# Editing a nanobody against an archaeal PIN domain protein

The starting design is a nanobody that lies against helices and a loop of its target, a PIN domain-containing protein from a Micrarchaeota archaeon.

Target: MRKVLLDTNFLLVPYQFKVDIFTQVEELLEQAHAFIVPSGVIRELENLAKGKGKEGAAARFGIKLIRHHNPEKVESSGNVDDWILSYAKETGAIVATNDRKLRVKLKKNNVKVISLLSRSRVGVV

Starting nanobody: QVQLQESGGGLVQAGGSLRLSCAVSGSSFRIIFMDWYRQAPGKQRELVASLSHTGNTIYADSVKGRFTITRDNAKNTVYLQMNSLKPEDTAVYYCHAVVTEPHEGYEFFEYWGQGTQVTVSS

Modelled complex:
């Protein structure tokens, strides 16, 4: 079973771009998989959700998606990006992120990455 | 296009019950979420209950155990059963839908009802 780790900026996409990331990832991978959300990502979303602007709204929408999908929550510590890289290297998890710097590090370490490719599509990069 | 029409609001005494209805009509879309939100005077609109297309439900902590969201597919209607009502439940209640278009891109669209007033007297 493949594991797909969801980064904060990827979880903002559904509101920001009107994209159903869960359905698109499911179709992209064509097999059963488990979504994973690190505790550090949840904390980042919760902090953003306090804001009154569009980013706050995007974070609140992302949290609602997490509550409905009920993905596996994994305890993380320290810098979120560093933890994500280490976890993906150890477990072979796919990482869903739009962070260009993190994507470069992940690809250098042979980690499969899913990102937003256009206004309306996600895909493997 | 999806249209949402709420009904069932009104005045009720504390401890009473109401059932809100949201009739859903429009073109062919796949509904992702059907939600109830509420907004009390001077407060921000808050999520009360959400029902996914797979049947999963979530509730605000303040209403858990008292409110139930359900759907009747034959009538194309979503309900909010509100029991053990308290004065703090007084608000305008809004039906909300998140739908997707079955084109490439799988875009979300949001639709809101006009709202129905619920007033709970002590």
């Amino acid at each position: 079973m493949r594991k797909v780790l969801l980064d904060t900026n990827f979880l903002l996409v559904p509101y920001q771009f009107k994209v159903d990331i869960f359905t698109q990832v499911e179709e992209l991978l064509e097999q059963a998989h488990a979504f994973i959300v690190p505790s550090g990502v949840i904390r980042e979303l919760e902090n953003l959700a306090k804001g009154k602007g569009k980013e706050g709204a995007a974070a609140r929408f992302g949290i609602k998606l997490i509550r409905h999908h009920n993905p596996e929550k994994v305890e993380s510590s320290g810098n979120v990006d560093d933890w994500i890289l280490s976890y993906a290297k150890e477990t072979g998890a796919i990482v869903a992120t739009n962070d260009r710097k993190l994507r470069v590090k992940l690809k250098k370490n042979n980690v499969k990455v899913i990102s937003l490719l256009s206004r309306s599509r996600v895909g493997v990069v | 296009q999806v249209q949402l029409q709420e009904s069932g609001g009104g005045l009720v005494q504390a401890g009473g019950s109401l059932r809100l209805s949201c009739a859903v009509s429009g073109s062919s879309f796949r509904i992702i979420f059907m939600d109830w939100y509420r907004q009390a005077p001077g407060k921000q609109r808050e999520l009360v209950a959400s029902l996914s297309h797979t049947g999963n439900t979530i509730y605000a902590d303040s209403v858990k155990g008292r409110f139930t969201i359900t759907r009747d597919n034959a009538k194309n209607t979503v309900y909010l059963q509100m029991n053990s009502l308290k004065p703090e439940d007084t608000a305008v209640y809004y039906c909300h839908a998140v739908v997707t278009e079955p084109h490439e891109g799988y875009e979300f669209f949001e639709y809101w009802g006009q709202g129905t007033q619920v007033t709970v007297s002590s």

Numbering runs sequentially along each chain, not by an antibody scheme. The nanobody's CDR2 gathers around target His68, while CDR1 meets target Leu65 and Lys64. CDR3 reaches target Phe61, the Lys18–Asp20 loop and the helix bearing Glu27. All structures and binding effects here are computed predictions, not experimental findings.

## Asn56Tyr

Asn56, in CDR2, hydrogen-bonds to target His68, including its backbone. Would you expect tyrosine to help the binder engage?

No, it is predicted to hinder engagement. No reliable pose emerges, perhaps because the ring is too bulky here.

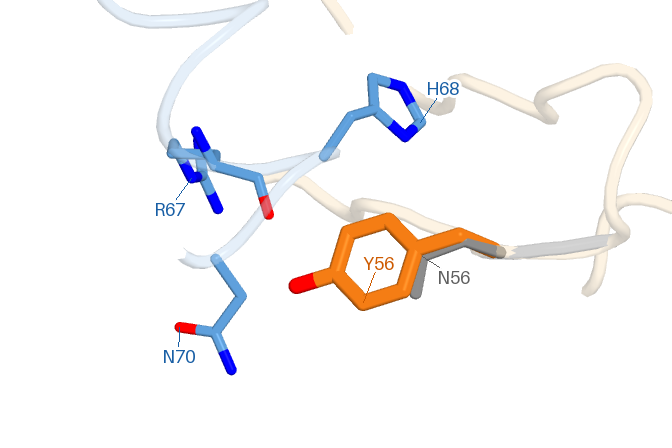
Asn56Tyr overlaid on the earlier pose near target Arg67, His68 and Asn70, with the old side chain gray, the new orange and target residues blue. In every panel, a dashed line is a polar contact in that particular model; some don't hold up in repeat predictions, and the text doesn't count them.

## Ile58Gln

Ile58, also in CDR2, rests against target Arg67 and His68. Would a glutamine mutant outcompete the running best?

No, it is predicted to lose, and its placement is uncertain. A polar amide may replace hydrophobic packing poorly.

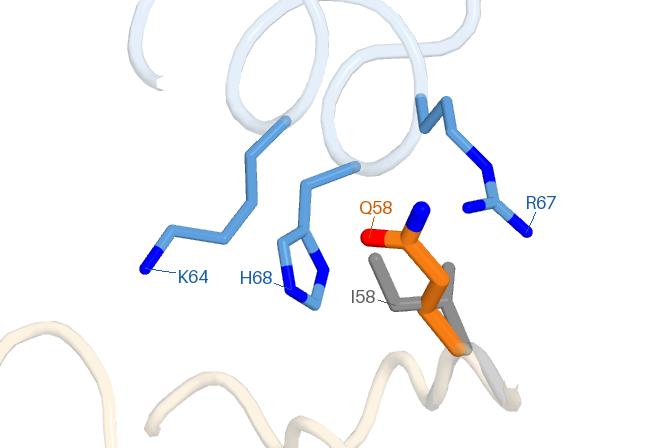
Ile58Gln overlaid on the earlier pose near target Lys64, Arg67 and His68.

## Asn56Ser

Return to Asn56 and its hydrogen bonds with target His68. Would serine help or hurt?

Help, the prediction says, and the edit is kept. Ser56 retains both bonds and also nestles against that histidine, suggesting that a small polar group fits best.

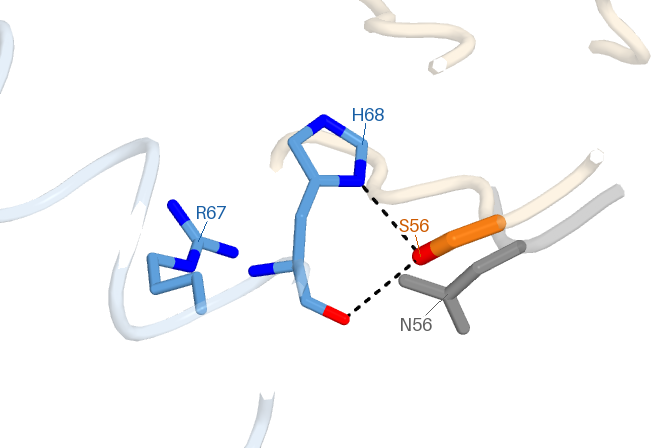
Asn56Ser beside target Arg67 and His68.

## Phe33Pro + Thr57Leu + Tyr106Thr

Phe33, in CDR1, now contacts target Phe61, Lys64, Leu65 and His68. Thr57 only grazes target His68, and CDR3's Tyr106 skims the target loop. How does this mutant compare with the running best?

Its predicted affinity falls far short, with no dependable pose. Losing the ring at 33 may matter, but the edits cannot be separated.

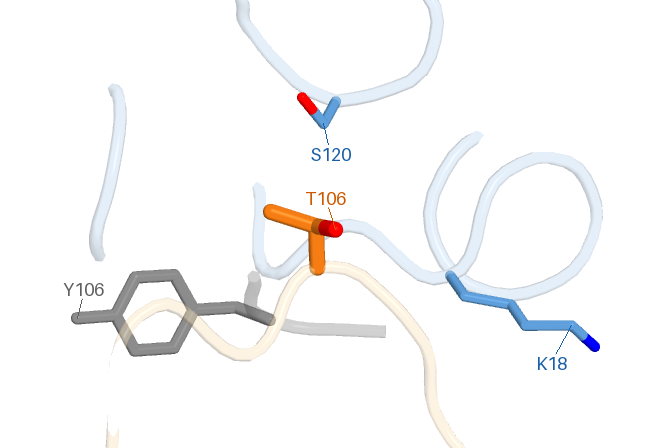
Tyr106Thr overlaid on the earlier pose near target Lys18 and Ser120.

## Asp35Asn + Tyr59Phe + Glu107Phe

Asp35 forms a salt bridge with target Lys64, Tyr59 brushes target Arg67, and Glu107 lies against target Lys18, backbone bonded to backbone. Would you expect these edits to help?

No, they should hinder engagement severely, and the model finds no convincing pose. Neutralizing the aspartate is one possible cause among the three.

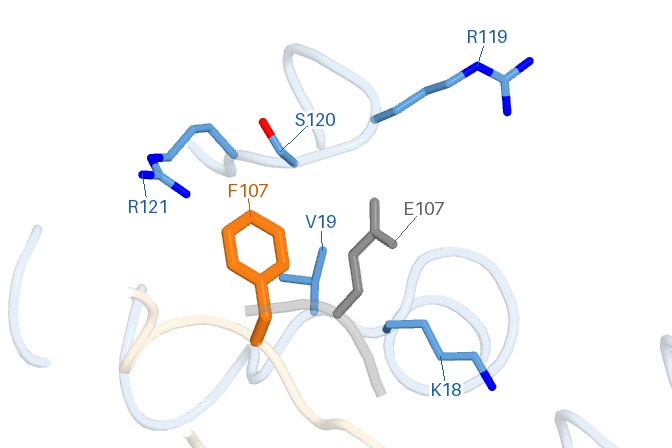
Glu107Phe near target Lys18, Val19, Arg119, Ser120 and Arg121.

## Phe33Trp + Ser52Gln + Phe108Trp

Phe33 and Ser52 both touch target His68. CDR3's Phe108 sits among target Pro14, Lys18, Val19, Asp20 and Phe61. Would this mutant outcompete the running best?

No, it is predicted to lose badly, without a settled pose. Three enlargements together may crowd the interface.

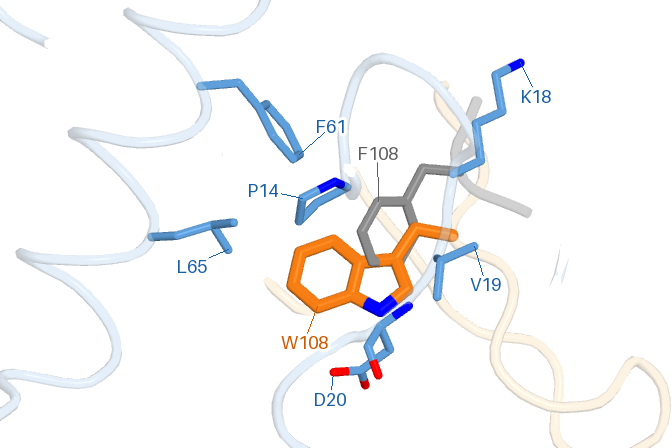
Phe108Trp among target Pro14, Lys18, Val19, Asp20, Phe61 and Leu65.

## Phe33Leu + Ile58Trp + Glu107Gln

Phe33 and Ile58 lean on the target helix around His68, and Glu107 on target Lys18. Would these edits help or hurt?

Neither, really, in the prediction, so the running best stays. Leu33 meets target Lys64 and His68, Trp58 meets Arg67, and Gln107 makes only glancing contact. Ser56 loses its hold, but new contacts elsewhere may compensate.

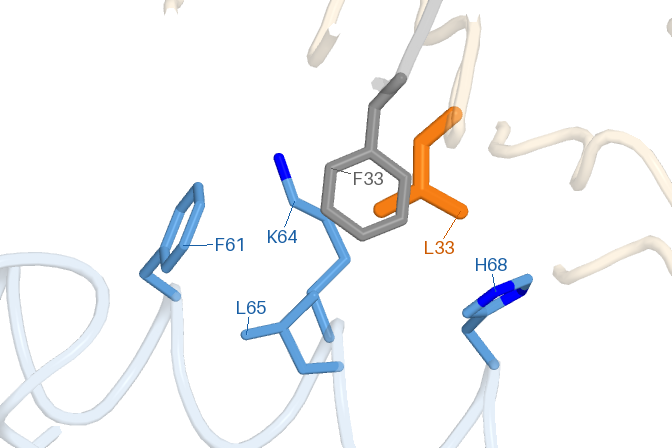
Phe33Leu near target Phe61, Lys64, Leu65 and His68.

## Glu107Ile

Take Glu107 alone, with its packing and backbone bond to target Lys18. How does isoleucine compare?

It outperforms the running best in predicted affinity and is carried forward. The backbone bond goes, but Ile107 presses against target Lys18 and Ser120. Its branched hydrocarbon probably suits the lysine's aliphatic stem.

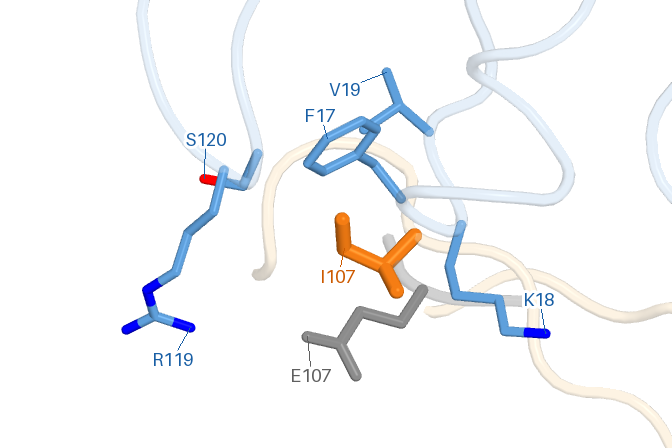
Glu107Ile near target Phe17, Lys18, Val19, Arg119 and Ser120.

## Phe108Lys

Phe108 fills the patch between the target loop and Phe61, and bonds to the backbone of target Lys18. Would you expect lysine to help?

No, it should greatly hinder engagement. The modelled pose shifts and Lys108 finds no stable partner, probably because a flexible, charged chain suits this largely nonpolar patch poorly.

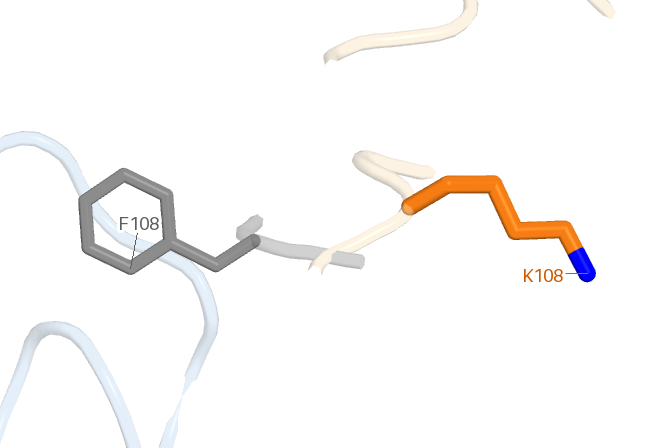
Phe108Lys with the old binder overlaid on the new pose, and no target residue near enough to draw.

## Phe33His + Ser50His + Phe108His

Phe33 touches target Lys64, Leu65 and His68, CDR2's Ser50 hydrogen-bonds to that histidine, and Phe108 occupies its patch. Would this mutant outcompete the running best?

No, it is predicted to lose heavily, with no trustworthy pose. More polar rings at 33 and 108, or bulk at 50, could be responsible.

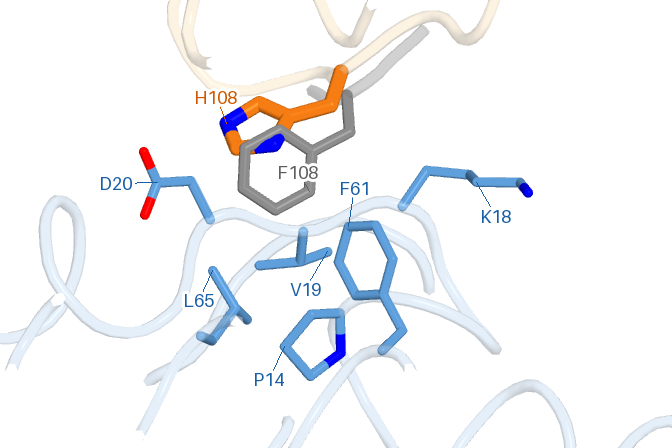
Phe108His overlaid on the earlier pose among target Pro14, Lys18, Val19, Asp20, Phe61 and Leu65.

## Phe108Trp

Consider Phe108 alone, between the target loop and Phe61. Would tryptophan help or hurt?

Neither, by prediction, so phenylalanine stays. Trp108 preserves the contacts and adds target Leu65. The patch seems to accept either large aromatic, which casts suspicion on the other edits in the earlier Trp108 mutant.

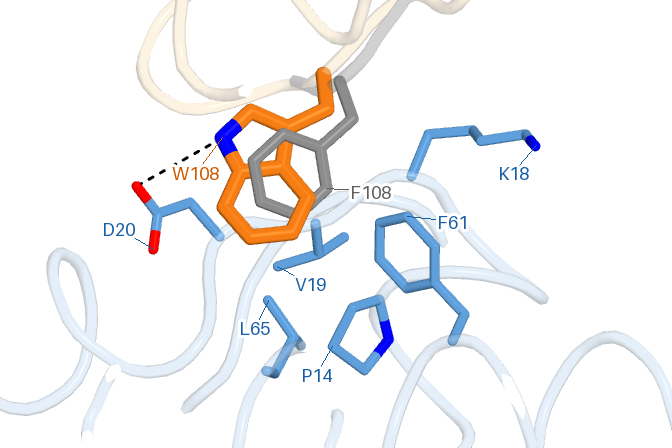
Phe108Trp among target Pro14, Lys18, Val19, Asp20, Phe61 and Leu65.

## Ile58Ser

Ile58 now spans target Lys64, Arg67 and His68. How does serine compare?

It falls short in predicted affinity. Ser58 scarcely reaches target Arg67, and Ser50 and Ser56 lose their bonds to target His68. As glutamine suggested, this position seems to need nonpolar bulk.

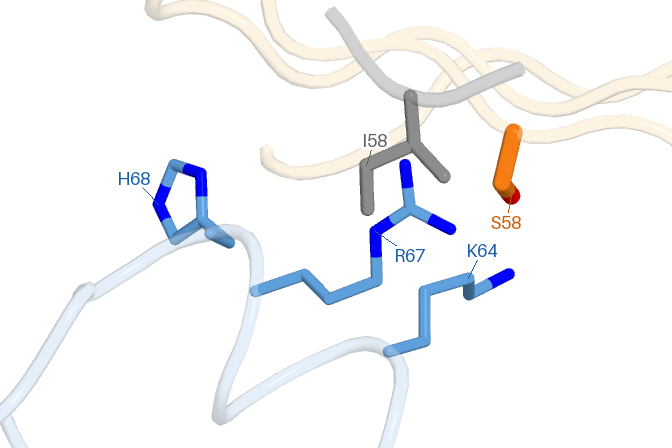
Ile58Ser near target Lys64, Arg67 and His68.

## Ile107Gly

Ile107 rests on target Lys18 and Ser120. Would you expect glycine to help?

No, it should hinder engagement. Gly107 only brushes the lysine, so the isoleucine's packing probably counts, though added loop flexibility could also cost.

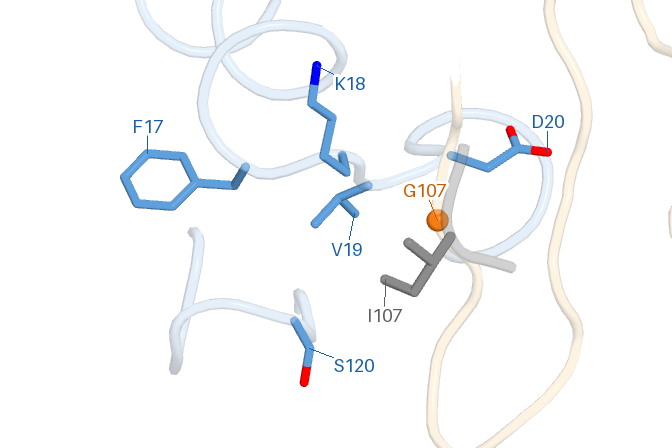
Ile107Gly near target Phe17, Lys18, Val19, Asp20 and Ser120.

## Ser50Val

Ser50 hydrogen-bonds to target His68. Would a valine mutant outcompete the running best?

No, it is predicted to lose by a wide margin. Val50 touches target Lys64 instead, while Ser56 and Ile58 also lose contacts with target His68. The small hydroxyl appears to organize this cluster.

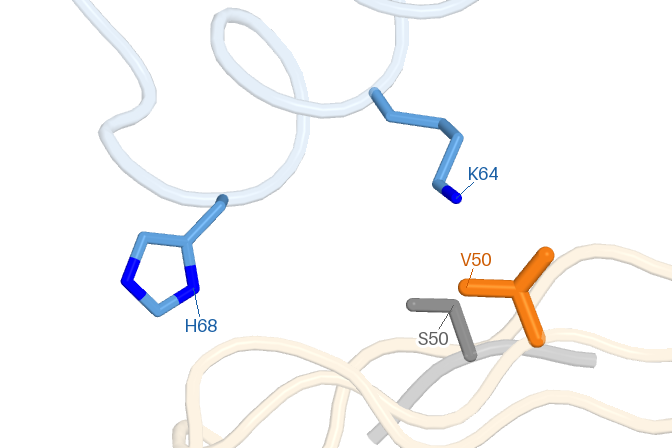
Ser50Val near target Lys64 and His68.

## Phe33Tyr + Val98His + Tyr106Asn

Phe33 contacts target Lys64, Leu65 and His68, and CDR3's Val98 meets target Phe61. Tyr106 now touches target Thr23 and hydrogen-bonds to target Glu27 and the Asp20 backbone. Would these edits help or hurt?

They are predicted to help, and all are kept. Tyr33 lies against target Phe61, Leu65 and His68 and hydrogen-bonds to His69. His98 still meets target Phe61, and Asn106 retains both hydrogen bonds. The new hydroxyl may contribute, but the credit belongs to the set.

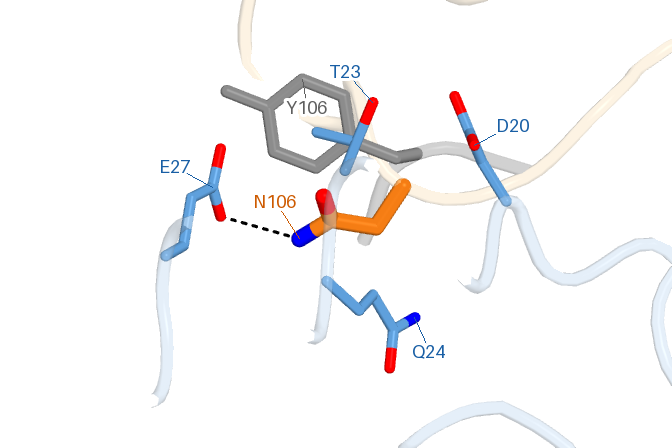
Tyr106Asn near target Asp20, Thr23, Gln24 and Glu27.

## His98Ile

His98 sits against target Phe61. How does isoleucine compare?

Its predicted affinity falls short. Ile98 still touches target Phe61, but Tyr33 no longer does, so histidine may support a cluster of rings better than a branched chain can.

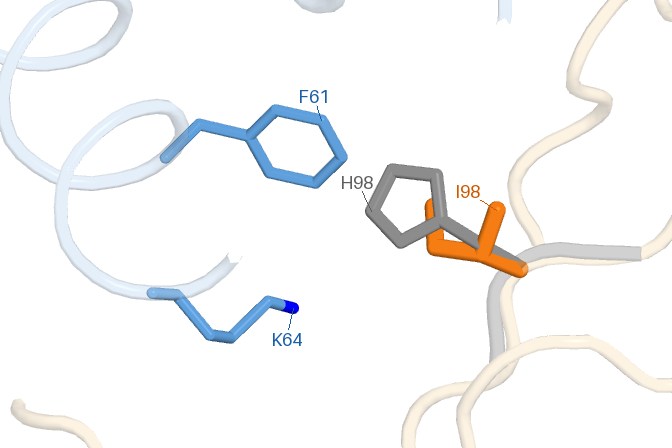
His98Ile near target Phe61 and Lys64.

## His53Gly

His53, in CDR2, has no lasting contact with the target. Would you expect glycine to help?

No, it is predicted to hinder engagement sharply. Gly53 makes no lasting contact either, so the contacts do not explain this; the loop's shape may be involved.

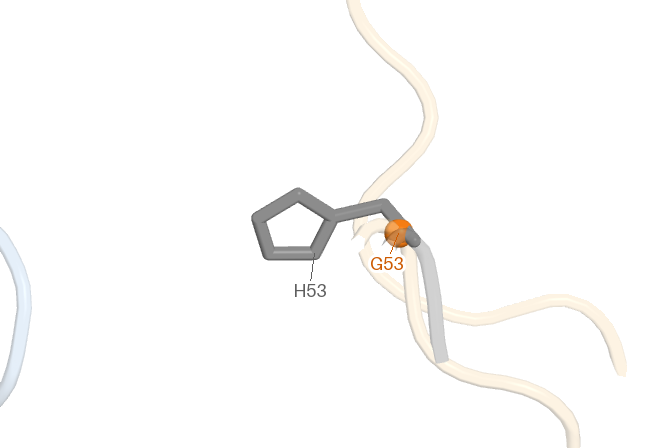
His53Gly, with no target residue near enough to draw.

## What this target wants

The best design carries Phe33Tyr + Asn56Ser + Val98His + Tyr106Asn + Glu107Ile. It is predicted to bind far better than the start, with moderate confidence in its interface.

Final nanobody: QVQLQESGGGLVQAGGSLRLSCAVSGSSFRIIYMDWYRQAPGKQRELVASLSHTGSTIYADSVKGRFTITRDNAKNTVYLQMNSLKPEDTAVYYCHAHVTEPHEGNIFFEYWGQGTQVTVSS

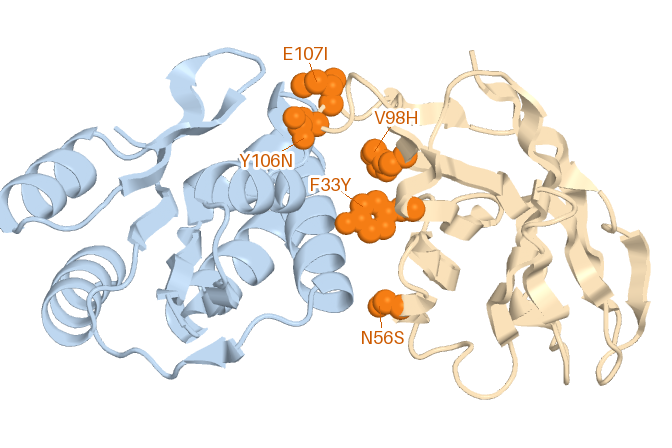
The final complex, with the target pale blue, the binder pale orange and changed side chains as orange spheres.

Around target His68, the predictions favor small hydrogen-bonding side chains at binder positions 50 and 56, with hydrophobic bulk at 58. Near target Phe61 they favor histidine over isoleucine at 98, accompanied by Tyr33. Along the target loop they favor isoleucine at 107 and a large aromatic at 108, while Asn106 maintains the bonds to target Asp20 and Glu27. Asp35 retains its salt bridge to target Lys64, though its value is never tested alone.

The predictions argue against valine at 50, tyrosine at 56, polar replacements at 58, lysine at 108, and glycine at 107 or 53, even though position 53 has no steady hold on the target.